# Tuning a minibinder against a TonB C-terminal domain

The target was a TonB C-terminal domain-containing protein from Noviherbaspirillum, and the starting design was an 88-residue helical minibinder.

Target sequence: MLSALAAFPAFAVDPDSFRERVLLARDAQDDEQFHSYTEQMAREAGQHFAHTMRKCWTQSQRDPKPFVLVADIGADGRPHDVAVKPAHGAARCFASGFAAVRYLPPPEYPDRDGFPVMVRIGGHK

Starting design: MDEEVDKFYDNTEEVLDLIFEKYYPDLPEEQREEIKFDEKIQAAKITANIAGKRKLKSAEKSLIKVISETLGVSEEEIKKLFEEVKNQ

Structure prediction before any mutation:
């Protein structure tokens, strides 16, 4: 039988899981072939993220908890598959502001539709 | 793996807390949180987070300058606090 009956992997790990997306984004951040992109994207987007976060903090009763955002930046600079964890009010607000902007177009990322990025807001305390 | 970048975030928060304890002990917690979400301070932290560990030294220099301008503590003192936090 030449069946493709392994239609669903039984793994607990999914390439699109939030934790795996964080690891992919960190790997991309550390990869020398992407340093030019990640540095310039950070320089251009950092103030927007900070402005968005302050607005979202103000709107969330001034009590935001730390969170992480992951996204894939399409070849045209448009983000997709934006997700946050934990998904509290300020995090969802930040995700909306993140998703509303076109970023610096990234290089291709191997075996992925989009360049993985992550943004961490807040500390561990 | 990315422990240096994660530590940079935590170290920055700890330095700010030390500055509050030492120079602004009467500053209410609500106002301390407002300063932690200052747009310039956040921009420096977020830029380092995205750019990665290669840019941590540059981000720290920018952050020291911004904290100094925001809180009126000398850059030299803030630099010392960063070194103390890194070595604990």
């Amino acid at each position: 039988m030449l069946s493709a009956l392994a239609a669903f992997p039984a793994f607990a790990v999914d390439p699109d899981s939030f934790r795996e997306r964080v690891l992919l984004a960190r790997d991309a951040q550390d990869d020398e072939q992407f340093h030019s992109y990640t540095e310039q994207m950070a320089r251009e987007a950092g103030q927007h993220f900070a402005h968005t976060m302050r607005k979202c903090w103000t709107q969330s009763q001034r009590d935001p908890k730390p969170f992480v955002l992951v996204a894939d930046i399409g070849a045209d600079g448009r983000p997709h598959d934006v997700a946050v964890k934990p998904a509290h009010g300020a995090a969802r607000c930040f995700a909306s502001g993140f998703a509303a902007v076109r970023y610096l177009p990234p290089p291709e990322y191997p075996d992925r539709d989009g360049f993985p990025v992550m943004v961490r807001i807040g500390g561990h305390k | 793996m990315d422990e240096e970048v994660d530590k940079f975030y935590d170290n920055t928060e700890e330095v700010l807390d030390l500055i509050f304890e030492k120079y602004y002990p009467d500053l209410p917690e609500e106002q301390r949180e407002e300063i932690k979400f200052d747009e310039k301070i956040q921009a420096a932290k977020i830029t380092a987070n995205i750019a990665g560990k290669r840019k941590l030294k540059s981000a720290e220099k920018s952050l020291i300058k911004v904290i100094s301008e925001t809180l009126g503590v000398s850059e030299e003192e803030i630099k010392k606090l960063f070194e103390e936090v890194k070595n604990q």

The binder's third helix lay across the middle of the site, setting Ile46 and Ile50 against a hydrophobic patch formed by target Ala42, Phe49, Ala50, Val119 and Ile121. Its second helix faced target Met53, Arg54, Trp57 and Arg62. Its first helix met target Arg26 and the stretch from Arg120 to His124, while its fourth reached target His35 and Glu39.

All structures and binding outcomes here are computed predictions, with no experimental affinity data behind them. Each mutant was built on the current lead, initially the starting design, and compared with it.

## 1. Asn49 to glutamine

The first mutant had glutamine in place of Asn49, a third-helix residue that lay against target Arg120 and formed backbone-mediated hydrogen bonds with it and with target Gln29.

Predicted binding was improved, and this mutant became the current lead. Gln49 kept those interactions and also touched target Val119, although binder Ile50 lost its own contact there. The extra methylene probably let the amide bond to the target's strand while covering more of it.

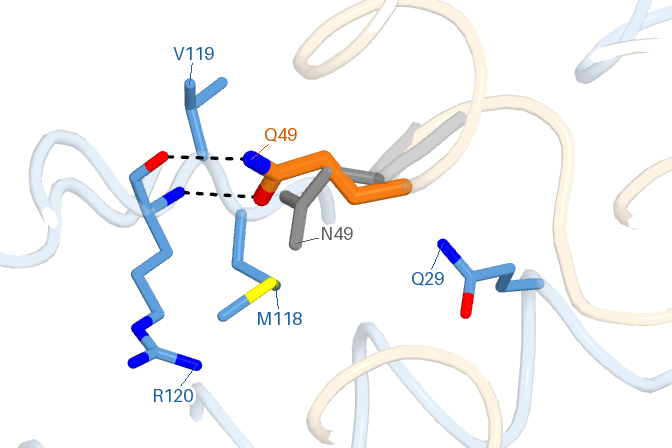
Glutamine in place of binder Asn49 near target Gln29, Met118, Val119 and Arg120, with the old side chain gray, the new one orange and target residues blue. Dashes in these pictures mark polar contacts in a single prediction; some don't hold up in repeat predictions, and the text doesn't count them.

## 2. Lys55 to leucine

In the fourth helix, leucine went in place of Lys55, which rested against target Glu39.

The predicted effect was negative. Leu55 still touched that glutamate, but several first-helix contacts disappeared. Although the lysine had formed no salt bridge, its positive charge may have suited an acidic neighbor better than a hydrocarbon did.

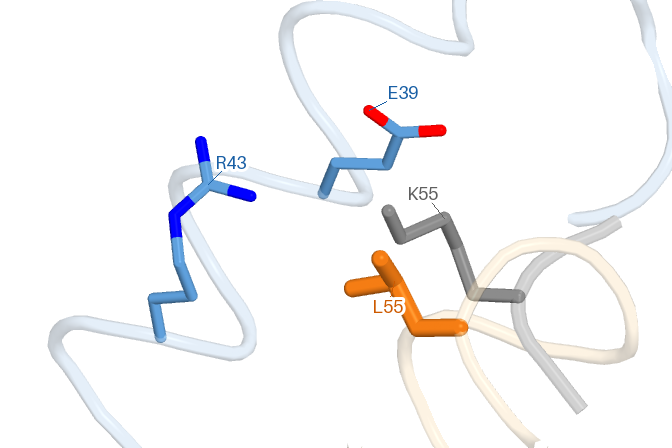
Leucine in place of binder Lys55, with target Glu39 and Arg43.

## 3. Ala51 to tyrosine

This mutant carried tyrosine in place of Ala51, a third-helix residue also touching target Glu39.

It underperformed in silico by a wide margin, and the complex could not be modelled reliably. An alanine already in contact with the target suggests a narrow gap, probably too narrow for an aromatic ring.

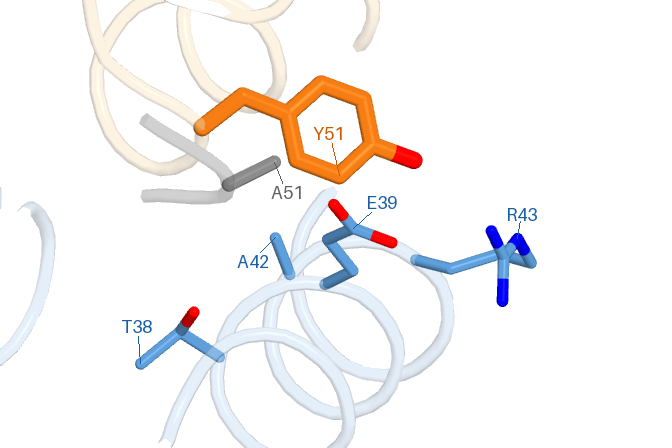
Tyrosine in place of binder Ala51, with target Thr38, Glu39, Ala42 and Arg43.

## 4. Glu34 to threonine

Threonine was tried in place of Glu34. From the second helix, this glutamate formed salt bridges with target Arg54 and Arg62 and leaned on target Trp57.

Predicted binding was reduced. Thr34 only grazed those residues, presumably lacking both the length to reach the arginines and the charge to pair with them.

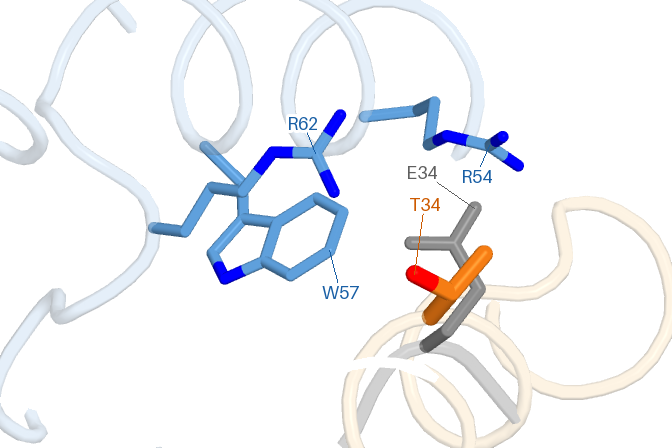
Threonine in place of binder Glu34, with target Arg54, Trp57 and Arg62.

## 5. Glu33 to glutamine

One position earlier, glutamine went in place of Glu33, which touched target Pro64 in the current lead.

The mutant outperformed in silico and took over as the lead. Gln33 settled against target Trp57. Elsewhere, binder Asp6 gained a salt bridge with target Arg120, Ile50 reached target Met41, and Lys53 met target Asp30. The glutamate had no salt bridge to lose, and a neutral amide may be easier to shield from water beside an aromatic ring.

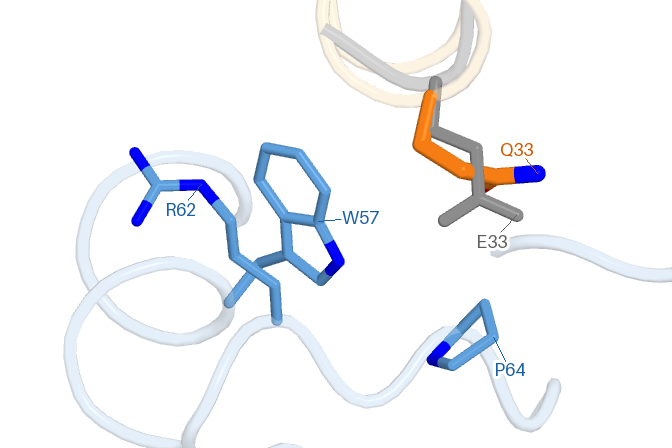
Glutamine in place of binder Glu33, with target Trp57, Arg62 and Pro64.

## 6. Glu34 to aspartate

Aspartate in place of Glu34 kept the charge on a shorter side chain. The glutamate still bridged target Arg54 and Arg62 and touched target Trp57.

The predicted effect was strongly negative. The binder adopted a different pose, leaving Asp34 in marginal contact with target Gln29. Taken with the threonine mutant, this suggested that the position needed glutamate's reach and that charge alone was insufficient.

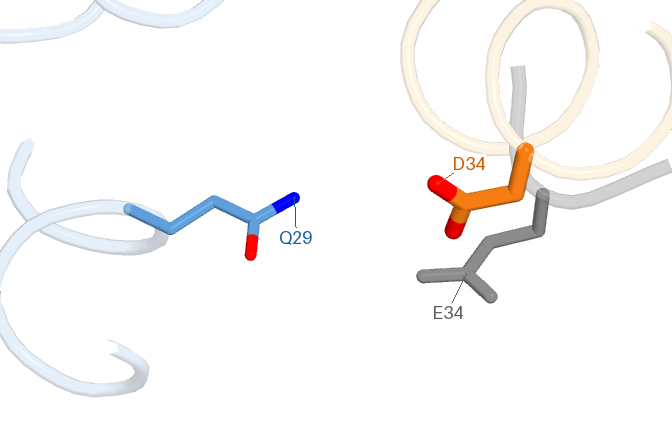
Aspartate in place of binder Glu34 near target Gln29, with the old binder superimposed on the new pose.

## 7. Ile46 to leucine

Next came leucine in place of Ile46, which sat in the third helix against target Phe49, Ala50 and Ile121.

Predicted binding was essentially unchanged, and the lead kept its isoleucine. Leu46 touched the same residues, so this patch apparently cared more about hydrophobic volume than about where the side chain branched.

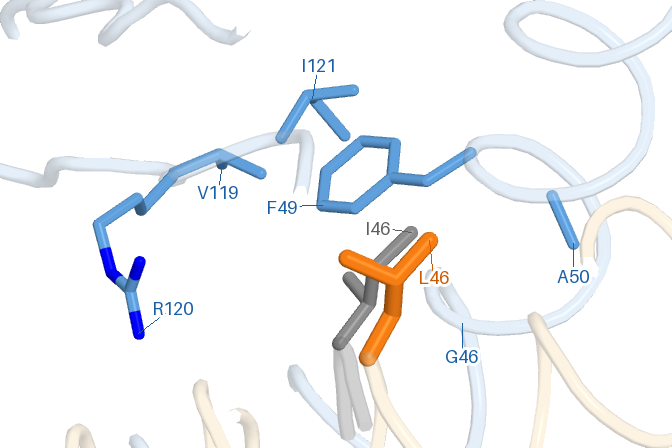
Leucine in place of binder Ile46, with target Gly46, Phe49, Ala50, Val119, Arg120 and Ile121.

## 8. Gln42 to tryptophan

A helical turn away, tryptophan was put in place of Gln42, which contacted target Ala50.

This mutant underperformed in silico. Trp42 kept that contact and added target Ile121, and binder Glu13 gained hydrogen bonds to the target's tail. However, binder Phe37 lost target Met53, and Asp6 and Asp10 lost salt bridges with target Arg26 and Arg120, respectively. The rigid, bulky ring may have fitted only by disturbing its surroundings.

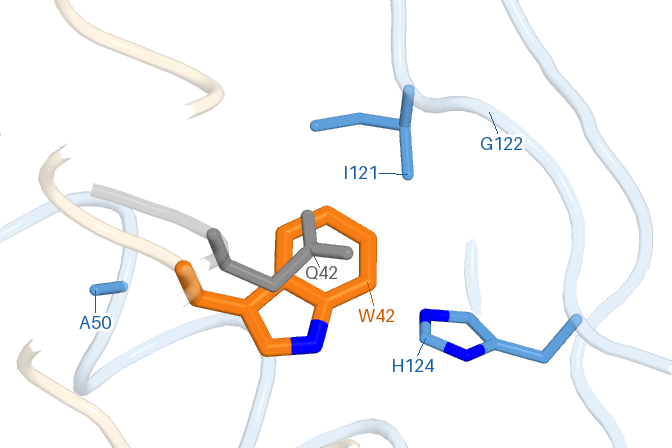
Tryptophan in place of binder Gln42, with target Ala50, Ile121, Gly122 and His124.

## 9. Glu13 to leucine

The first helix received leucine in place of Glu13, which only brushed target Gly123.

Predicted binding was sharply reduced, and no dependable binding arrangement emerged. Such a faint original contact did not explain so large an effect.

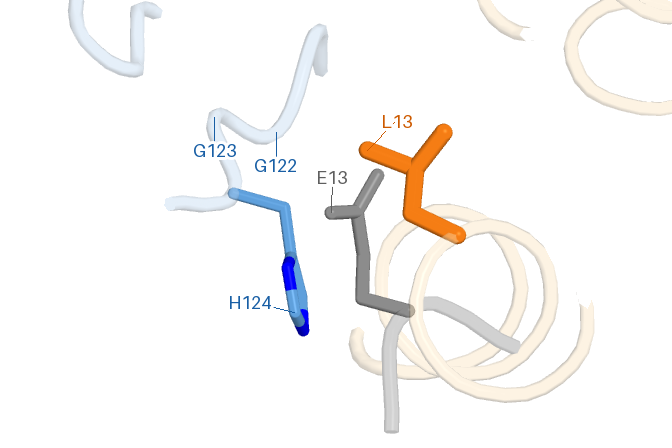
Leucine in place of binder Glu13, with target Gly122, Gly123 and His124.

## 10. Asp38 to tryptophan

Tryptophan went in place of Asp38, in the loop between the second and third helices. The aspartate made only glancing contact with target Arg54.

The predicted effect was heavily negative, with the binder's position on the target left uncertain. The contacts offered little explanation. Aspartates just before a helix often stabilize its first turn, so this one may have helped shape the binder itself.

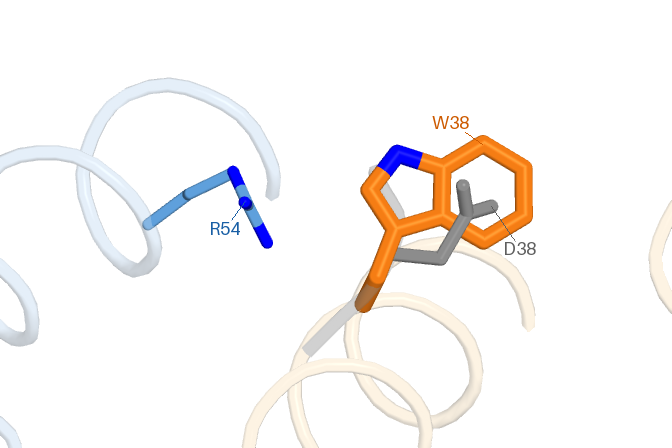
Tryptophan in place of binder Asp38 near target Arg54, with the mutant superimposed on the earlier design's pose.

## 11. Lys53 to glutamate

Glutamate in place of Lys53 reversed the charge of a fourth-helix residue that touched target Asp30.

The mutant badly underperformed in silico. Glu53 held no consistent contact with the target, and the salt bridges of binder Asp6 and Asp10 were lost. Repulsion between the new carboxylate and target Asp30 was a likely cause.

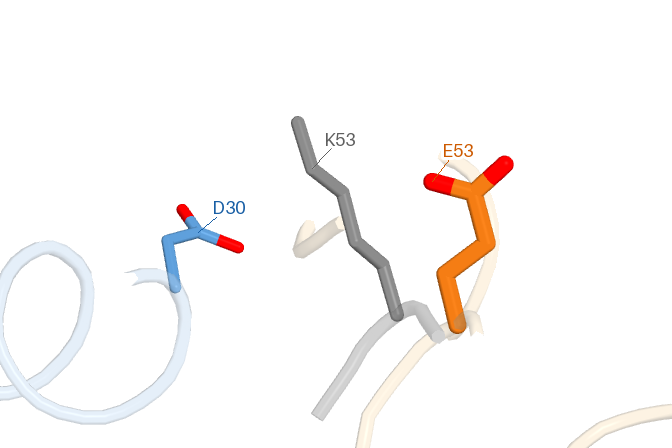
Glutamate in place of binder Lys53, with target Asp30.

## 12. Gln42 to methionine

This mutant had methionine in place of Gln42, the third-helix residue resting on target Ala50.

Predicted binding was greatly improved, making it the new lead. Met42 touched both Ala50 and Met53 of the target. Binder Asp6 and Lys7 gained contact with target His124, while the salt bridges from Asp6 and Asp10 to target Arg120 were lost. A slim, flexible hydrophobic chain probably suited this nonpolar spot better than an amide, without tryptophan's crowding.

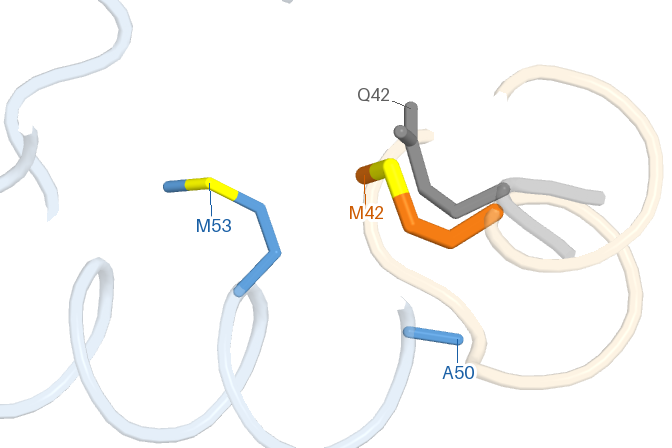
Methionine in place of binder Gln42, with target Ala50 and Met53.

## 13. Asp6 to asparagine

In the first helix, asparagine went in place of Asp6, which formed a salt bridge with target Arg26 and touched target His124.

The predicted effect was about neutral, and the mutation was not kept. Asn6 gave up those contacts for a backbone-mediated hydrogen bond with target Arg120, while binder Met1 moved against target Arg26. The new contacts may have offset the lost ion pair.

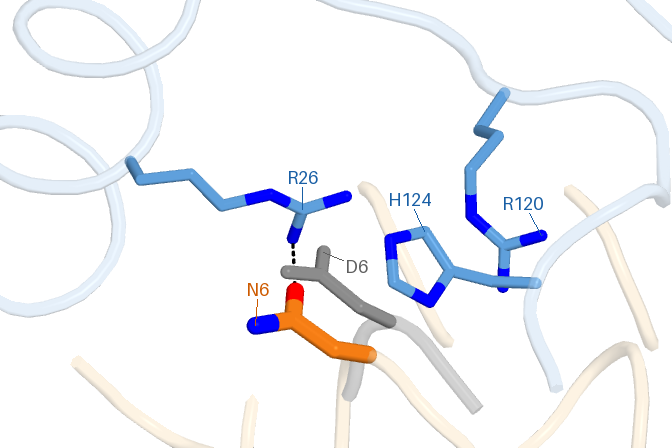
Asparagine in place of binder Asp6, with target Arg26, Arg120 and His124.

## 14. Phe37 to serine

Serine was tested in place of Phe37, whose ring at the end of the second helix nestled among target Met53, Trp57 and Pro64.

Predicted binding was much reduced. Ser37 retained a backbone hydrogen bond with target Arg54 and contact with Trp57, but lost Met53 and Pro64. The first helix also shed contacts with target Arg26 and His124. A small polar side chain probably left the hydrophobic hollow unfilled.

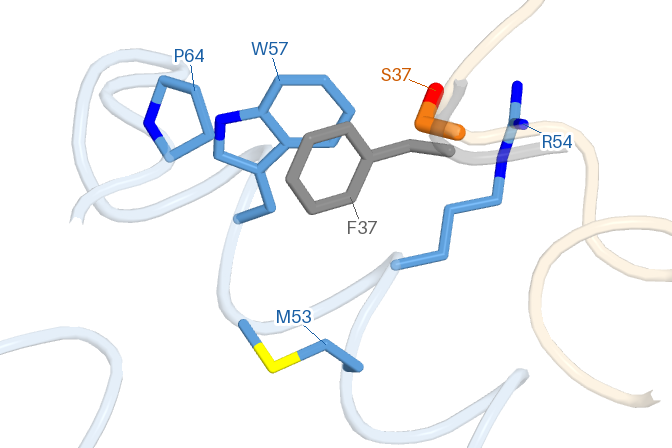
Serine in place of binder Phe37, with target Met53, Arg54, Trp57 and Pro64.

## 15. Asp38 to methionine

Methionine was put in place of Asp38, the loop residue that skimmed target Arg54.

The mutant severely underperformed in silico and yielded no trustworthy model of the complex. Since a flexible chain fared as poorly as tryptophan, losing the aspartate may have mattered more than the shape of its replacement.

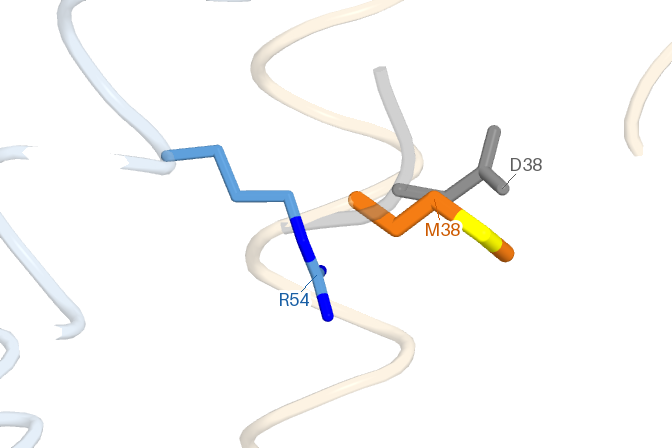
Methionine in place of binder Asp38 near target Arg54, with the mutant superimposed on the earlier design's pose.

## 16. Arg54 to proline

Proline went in place of the binder's own Arg54, a fourth-helix residue that touched target His35 and formed a salt bridge with target Glu39.

The predicted effect was negative. Pro54 stayed against the histidine but could not pair with the glutamate, and first-helix contacts rearranged. The missing charge, proline's constraint on the backbone, or both could have been responsible.

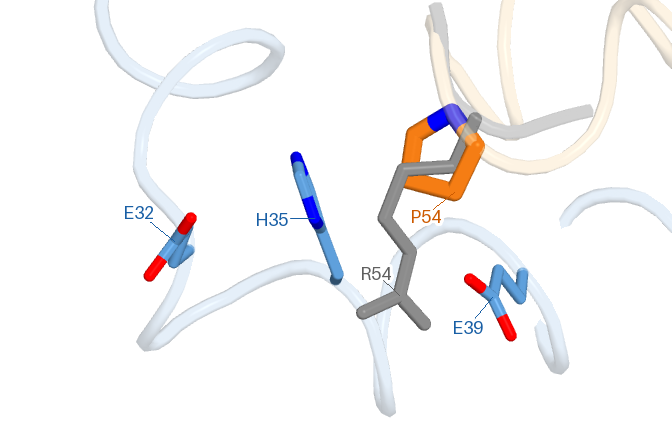
Proline in place of binder Arg54, with target Glu32, His35 and Glu39.

## What this target wants from a binder

The best design was mutant 12, carrying glutamine in place of Asn49, glutamine in place of Glu33 and methionine in place of Gln42. Its predicted binding was greatly improved over the start, and its interface was modelled with confidence.

Final design: MDEEVDKFYDNTEEVLDLIFEKYYPDLPEEQRQEIKFDEKIMAAKITAQIAGKRKLKSAEKSLIKVISETLGVSEEEIKKLFEEVKNQ

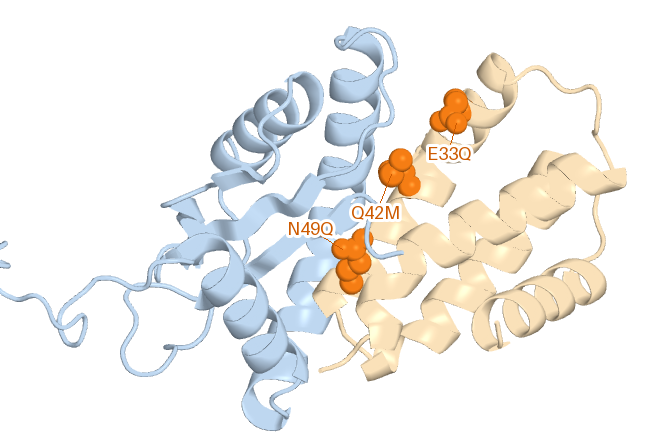
The final complex, with the target pale blue, the binder pale orange and side chains that differ from the start as orange spheres.

The predictions favored a well-fitted hydrophobic center: binder Phe37 among target Met53, Trp57 and Pro64, flexible Met42 over target Ala50 and Met53, and isoleucine or leucine at position 46 against target Phe49 and Ile121. Binder Ile50 completed this surface but was never varied. Glutamine was preferred at position 49, along the target's strand, and at position 33, beside target Trp57.

Around that center, they favored complementary charges with enough reach: binder Glu34 for target Arg54 and Arg62, Lys53 near target Asp30, and Arg54 and Lys55 near target Glu39. Position 6 accepted either aspartate or asparagine.

They argued against large rings at binder positions 42 and 51, shorter side chains at 34 and 37, an acid at 53 and proline at 54. They also disfavored hydrophobic replacements for Glu13 and Asp38, even though both made little contact with the target.